Engineer: The target is [ribosomal protein bS18]-alanine N-acetyltransferase from Rheinheimera: MTQQAITLQDIAELHKIELAANPYPWPVSAFTSSFSALYYNFKLTLEQQIVGYVFCKIVADQAELFNICVNPYFQGKGYGKQLLQQLINDLSAKKITELWLEVRASNHIAIGLYESFGFACADIRPNYYTNAQGAEDAHIMCLYLL

The starting design is a 67-residue minibinder: MRYRYFKSKADFREGSRFLIEKSKSPAVRAEAREQLARAEASDDDDELSMVYGTVTILLVRYKLRNQ

The two are predicted to dock like this:
Amino acid sequence: MTQQAITLQDIAELHKIELAANPYPWPVSAFTSSFSALYYNFKLTLEQQIVGYVFCKIVADQAELFNICVNPYFQGKGYGKQLLQQLINDLSAKKITELWLEVRASNHIAIGLYESFGFACADIRPNYYTNAQGAEDAHIMCLYLL
Amino acid sequence: MRYRYFKSKADFREGSRFLIEKSKSPAVRAEAREQLARAEASDDDDELSMVYGTVTILLVRYKLRNQ
């Protein structure tokens, strides 16, 4: 398992993974707009295959996780936990004190993962997401890092 | 799959300007300015969703730190 920086050349493959893995996938424009100086993005690879990826933005001593995704071929093997643990280790080494995220209330698998790491719900935004089935709340969650 | 925390772009401007004026973090103020500029330049619902989400989290962080 190898950690590598994400480059613009990765976007087409990441978008393919995103479409296969995420019921509410990022468009290509979200990937391309996530490379400014404040972003900290990485992928994990196994035998030259992308296992998963993280897109994160750092503002002052705080970070926001924008996207975390496991390639469907590699799902069910604990790699989501490994991606998140790697991000937390990297942010702690950078002296980041808070990691924030927003998540659909219906994404019980992701919420369970975040809670197992000690994320707590800091706010709920009613009807924050809209989709074909109506509106859905967002949970805004925070993890305090040492 | 569009979400609107802010009821209008005018509401978003107000929230962004609040951060620009009140945050003691130069980095947060600079980020709020950048996201405001992105919103003013865009009619793309996907881009606006990301911009609105970013500022929402900055406002939640501000509120919690200043209680």

How does it sit?

Analyst: Every structure and outcome here is computed, with no binding measurements behind it. The binder's helix 3 supplies most of the interface: I57, V60, R61 and L64 gather around target W100, and R65 pairs with target D61 and E98. From helix 2, E31 forms a salt bridge with target K57. The binder's N-terminal loop runs along target Y128 to T130.

Engineer: The first trial is T54→I, in helix 3, where threonine only grazes target E64 and F66. What happens?

Analyst: It scores above the start and becomes the incumbent, the design that replacements are made on and compared with. Isoleucine rests against target F66, and a larger nonpolar side chain probably suits that ring better.

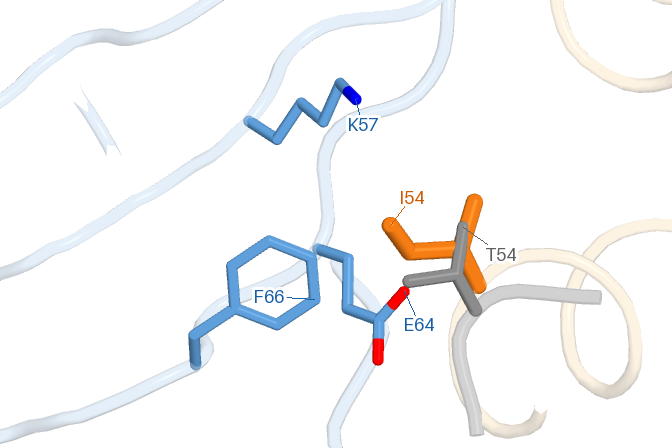
T54→I near target K57, E64 and F66, with the old side chain gray, the new one orange and target residues blue. These views use one predicted model apiece and draw its polar contacts as dashes; some don't hold up in repeat predictions, and the text doesn't count them.

Engineer: What about I57→V with L64→V? Both old residues touch target W100, and binder I57 also meets target E64 and I140.

Analyst: The pair is expected to enhance affinity and is kept. Both valines still reach target W100, position 57 trades target I140 for E102, and binder K63 gains a salt bridge to target D123. Shorter side chains may help the helix settle, though neither replacement can be credited alone.

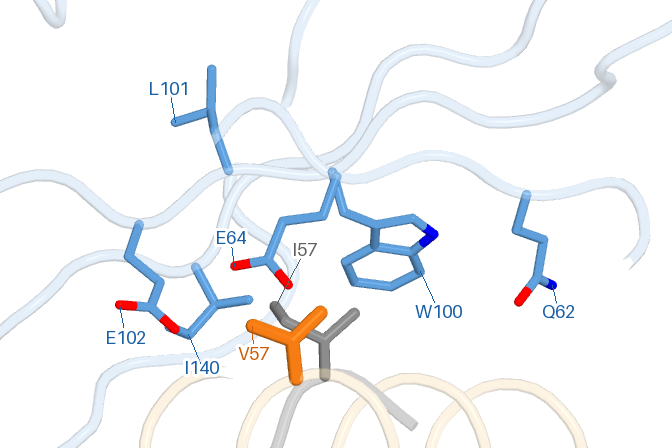
I57→V among target E64, W100, E102 and I140.

Engineer: And M1→Q? In the incumbent, this loop methionine lies against target Y24.

Analyst: It scores below the incumbent and is dropped. Glutamine merely brushes target T130, so the likely cost is the lost nonpolar contact with the tyrosine.

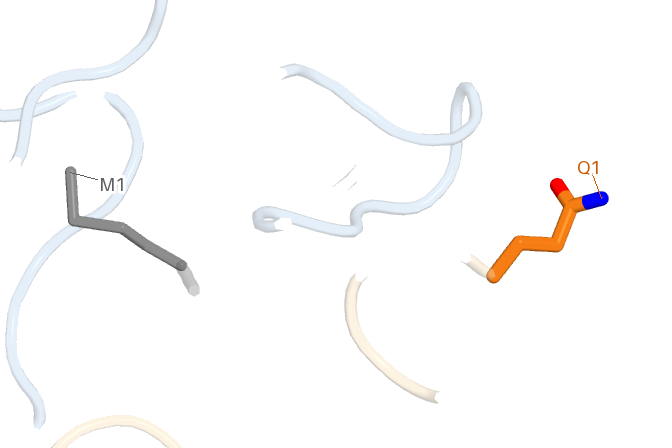
M1→Q, with the old binder superimposed on the new pose.

Engineer: Next door is R2→Q, where arginine has only a faint contact with target Y129.

Analyst: That scores about level, so arginine stays. Glutamine hydrogen-bonds to target R104 and contacts target Y24 and Y129 to N131, yet these additions bring no predicted benefit.

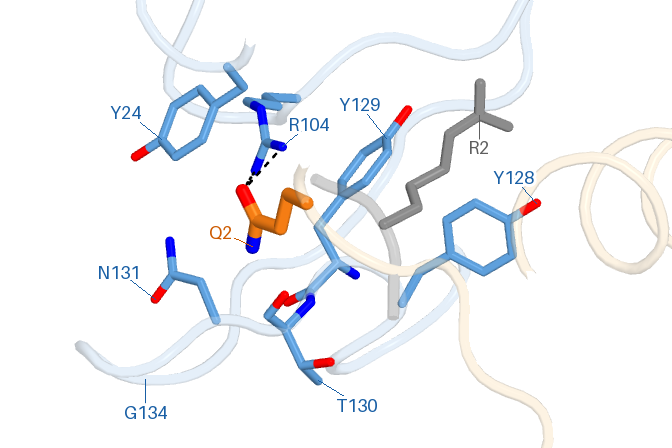
R2→Q near target Y24, R104, Y129, T130 and N131.

Engineer: How does E31→Q fare? This helix 2 glutamate pairs with target K57 and leans on target V59.

Analyst: It scores far below the incumbent and is discarded. The binder can no longer be placed reliably. Glutamine has nearly the same shape without the charge, which suggests that the salt bridge is an anchor.

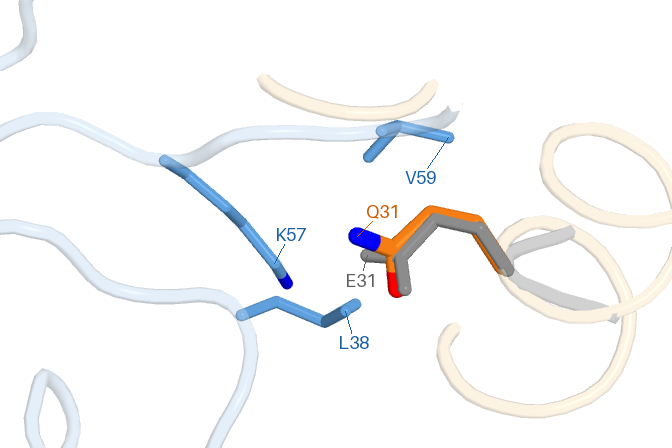
E31→Q, overlaid on the earlier pose, near target L38, K57 and V59.

Engineer: Back in the loop, Y5→R replaces a tyrosine lying against target R125 and Y128.

Analyst: This is expected to enhance affinity and gives a new incumbent. Arginine hydrogen-bonds to the backbone of target N127 and touches target T130. Main-chain hydrogen bonds also join binder R5 to target Y128 and binder Y3 to target T130. The gain plausibly comes from the two loops pairing more closely.

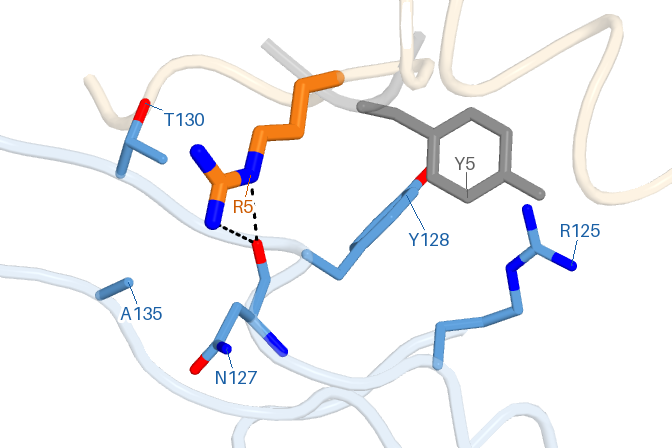
Y5→R near target R125, N127, Y128 and T130.

Engineer: Now R5→Y with G53→R. The old arginine holds target N127, Y128 and T130, while the helix 3 glycine hardly reaches target E64, E102 and Y128.

Analyst: Together they score far below the incumbent, and neither is kept. Binder R53 forms salt bridges with target E64 and E102 and hydrogen-bonds to the backbone of target L65 and F66. Tyrosine returns to target R125 and Y128, and binder Y3 loses its bonds to target T130. Undoing the earlier gain probably contributes, so the effect of G53→R itself is unclear.

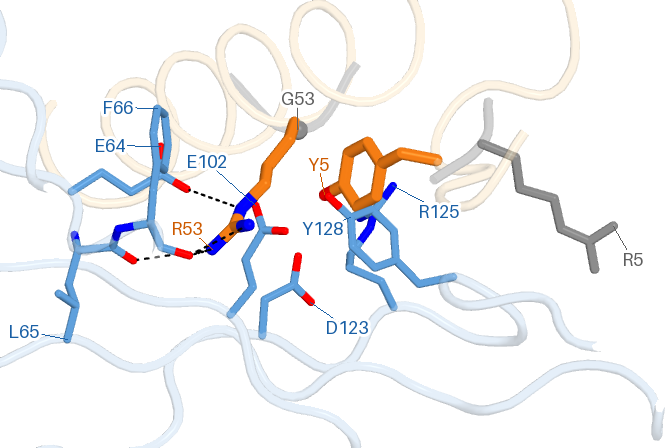
G53→R and R5→Y near target E64, F66, E102, R125 and Y128.

Engineer: What does R5→F do alone, starting from those same loop contacts?

Analyst: It is expected to reduce affinity sharply, so arginine remains. Like tyrosine, phenylalanine settles against target R125 and Y128, and the bonds from binder Y3 to target T130 disappear. These six-membered rings seem to draw the loop into a less favorable arrangement.

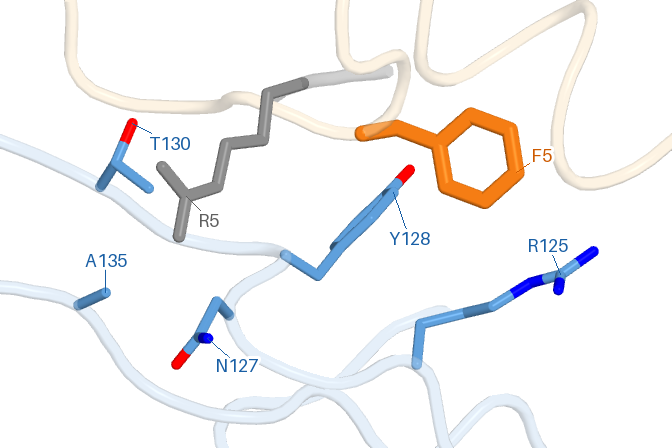
R5→F near target R125, N127, Y128 and T130.

Engineer: And E31→I, at the glutamate that meets target K57 and V59?

Analyst: That scores far below the incumbent and is set aside, with no dependable binding geometry. Isoleucine might suit a valine neighbor, but like glutamine it cannot form a salt bridge, which again points to the charge.

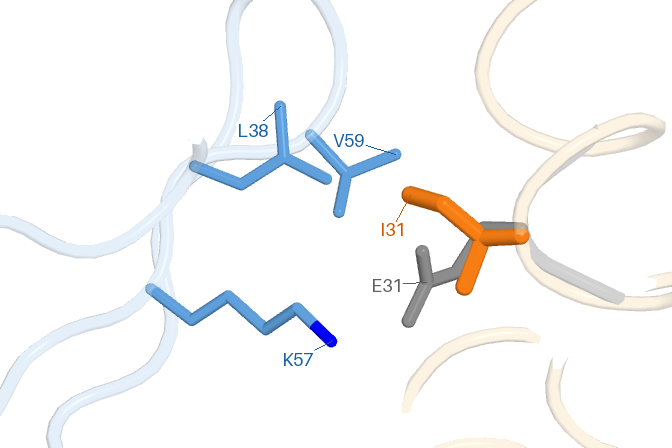
E31→I, overlaid on the earlier pose, beside target L38, K57 and V59.

Engineer: The next trial combines A27→D and V57→I. The helix 2 alanine touches target A60, and the valine touches target E64 and W100.

Analyst: The combination scores below the incumbent and is not adopted. Aspartate stays against target A60, and isoleucine adds target E102 and I140, but binder V64 loses target W100 and binder T56 loses target R125. Extra bulk may shift helix 3, or a charge may sit poorly beside alanine; the trial cannot separate these.

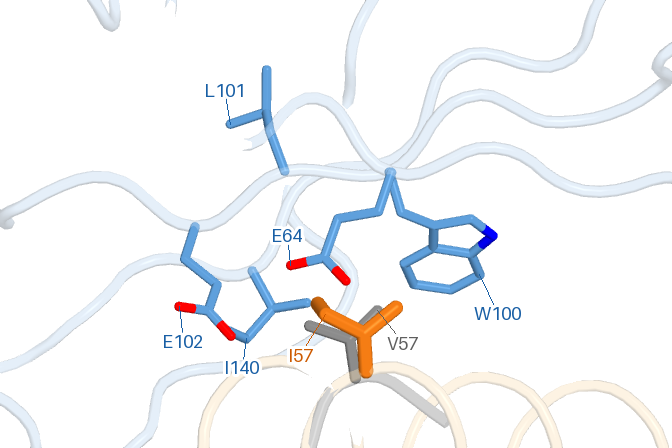
V57→I among target E64, W100, E102 and I140.

Engineer: What of Y3→L with V60→Y? The loop tyrosine bonds through its backbone to target T130, and the helix 3 valine sits against target W100, D123 and I140.

Analyst: They are expected to reduce affinity greatly and are left out. The binder takes a different pose, in which its L3 has no stable contact and its Y60 hydrogen-bonds to target D123. Tyrosine may be too large for the valine's space, although the loop replacement could also be responsible.

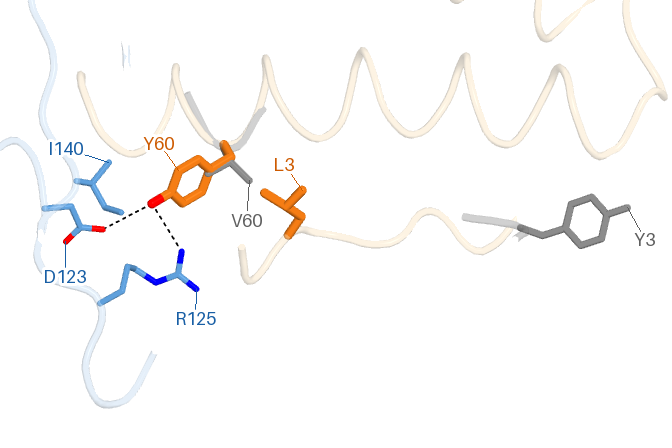
V60→Y and Y3→L, with the old binder superimposed on the new pose and target D123, R125 and I140 drawn.

Engineer: Q35→K changes a helix 2 glutamine that just skims target K57. What is the prediction?

Analyst: It scores far below the incumbent, so glutamine stays. No trustworthy pose emerges. A positive charge here might repel target K57 or compete with it for binder E31.

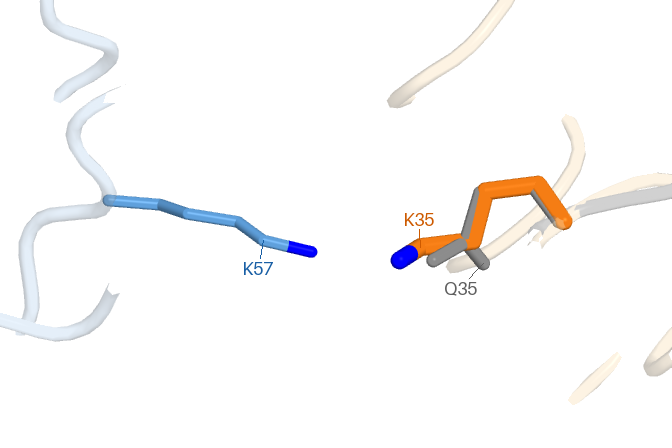
Q35→K, overlaid on the earlier pose, near target K57.

Engineer: Then comes R2→Q with R5→M. Binder R2 now touches target Y24, bonds to its backbone and lies near the like-charged target R104. Binder R5 holds target N127, Y128 and T130.

Analyst: This pair scores far below the incumbent and is rejected. Its placement is too uncertain to assign contacts. Methionine lacks arginine's side-chain hydrogen-bond donors, making it a suspect. However, R2→Q was neutral only when position 5 was tyrosine, and it may matter now.

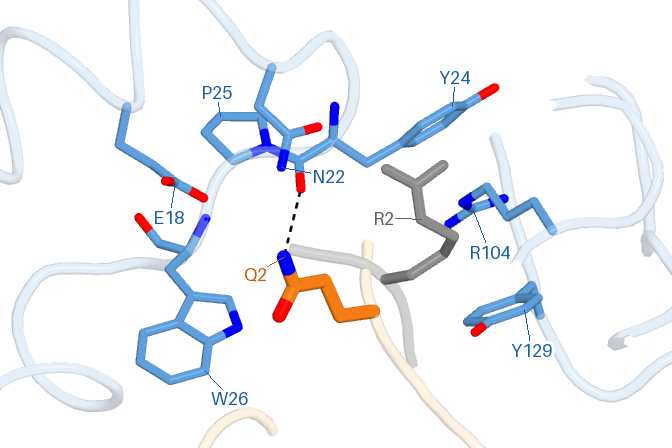
R2→Q near target Y24, W26, R104 and Y129.

Engineer: How about V57→Q with R61→L, in helix 3? Both old residues touch target W100; valine also meets target E64, and arginine hydrogen-bonds to target Q62.

Analyst: They are expected to reduce affinity by a wide margin, and the incumbent stands. No convincing pose is found. Glutamine brings a polar group beside the tryptophan, while leucine cannot bond to target Q62 as arginine does. Either could unsettle the helix.

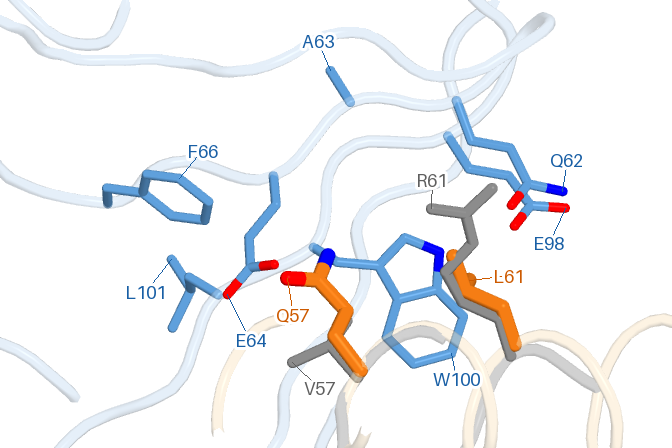
R61→L and V57→Q, overlaid on the earlier pose, near target Q62, E64, E98 and W100.

Engineer: F12→L is in helix 1, where phenylalanine has no lasting contact with the target. How does it compare?

Analyst: It scores above the incumbent and takes its place. Leucine makes no stable target contact either. Elsewhere, binder R4 gains a hydrogen bond to target Y128 and binder R5 reaches target Y129 and A135, while some packing against target Y24, W26 and E102 is lost. The effect may be indirect, through the binder's own packing, but the contacts do not settle it.

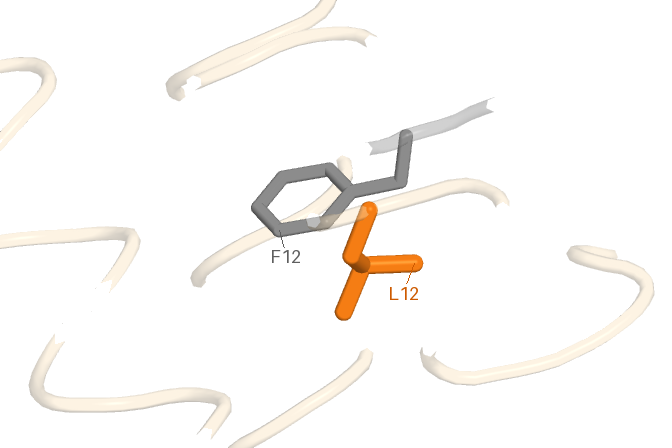
F12→L, with no target residue near enough to draw.

Engineer: And R5→H? The arginine now spans target N127 to T130 and A135.

Analyst: The two score about the same, and arginine is retained. Histidine touches target T130 and keeps the main-chain bond to target Y128, which tyrosine and phenylalanine lack at this position. That bond may therefore matter more than arginine's long reach.

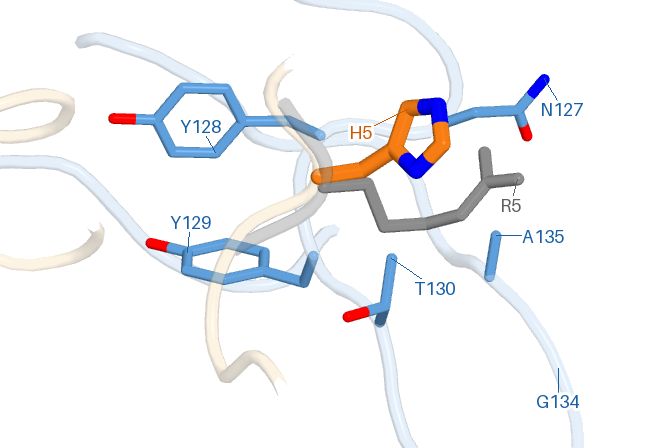
R5→H near target N127, Y128, Y129, T130 and A135.

Engineer: Which design is best overall?

Analyst: The one carrying Y5→R, F12→L, T54→I, I57→V and L64→V. It scores far above the start, and its interface is predicted with confidence.

Its sequence is: MRYRRFKSKADLREGSRFLIEKSKSPAVRAEAREQLARAEASDDDDELSMVYGIVTVLLVRYKVRNQ

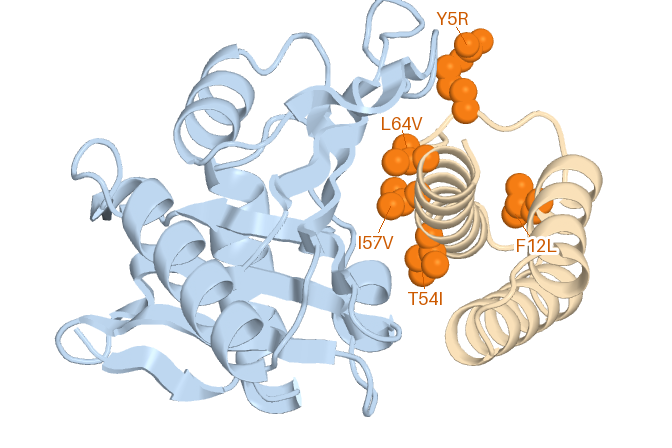
The final complex, with the target pale blue, the binder pale orange and side chains that differ from the start as orange spheres.

Engineer: What does this target want from a binder?

Analyst: The predictions favor a compact nonpolar face on helix 3: isoleucine at 54 against target F66, and valines at 57, 60 and 64 around target W100. Beside them, binder R61 bonds to target Q62 and binder R65 pairs with target E98. Variants with more bulk or polarity at 57 or 60 score lower, though each carries a second replacement.

On helix 2, they favor glutamate at 31 facing target K57, and disfavor both removing that charge and putting lysine nearby at 35. In helix 1, leucine is preferred to phenylalanine at 12, away from the interface.

In the N-terminal loop, they favor main-chain pairing with target Y128 and T130, with arginine or histidine at binder position 5 and methionine over glutamine at 1. Tyrosine and phenylalanine at 5 are predicted to weaken binding and are best avoided.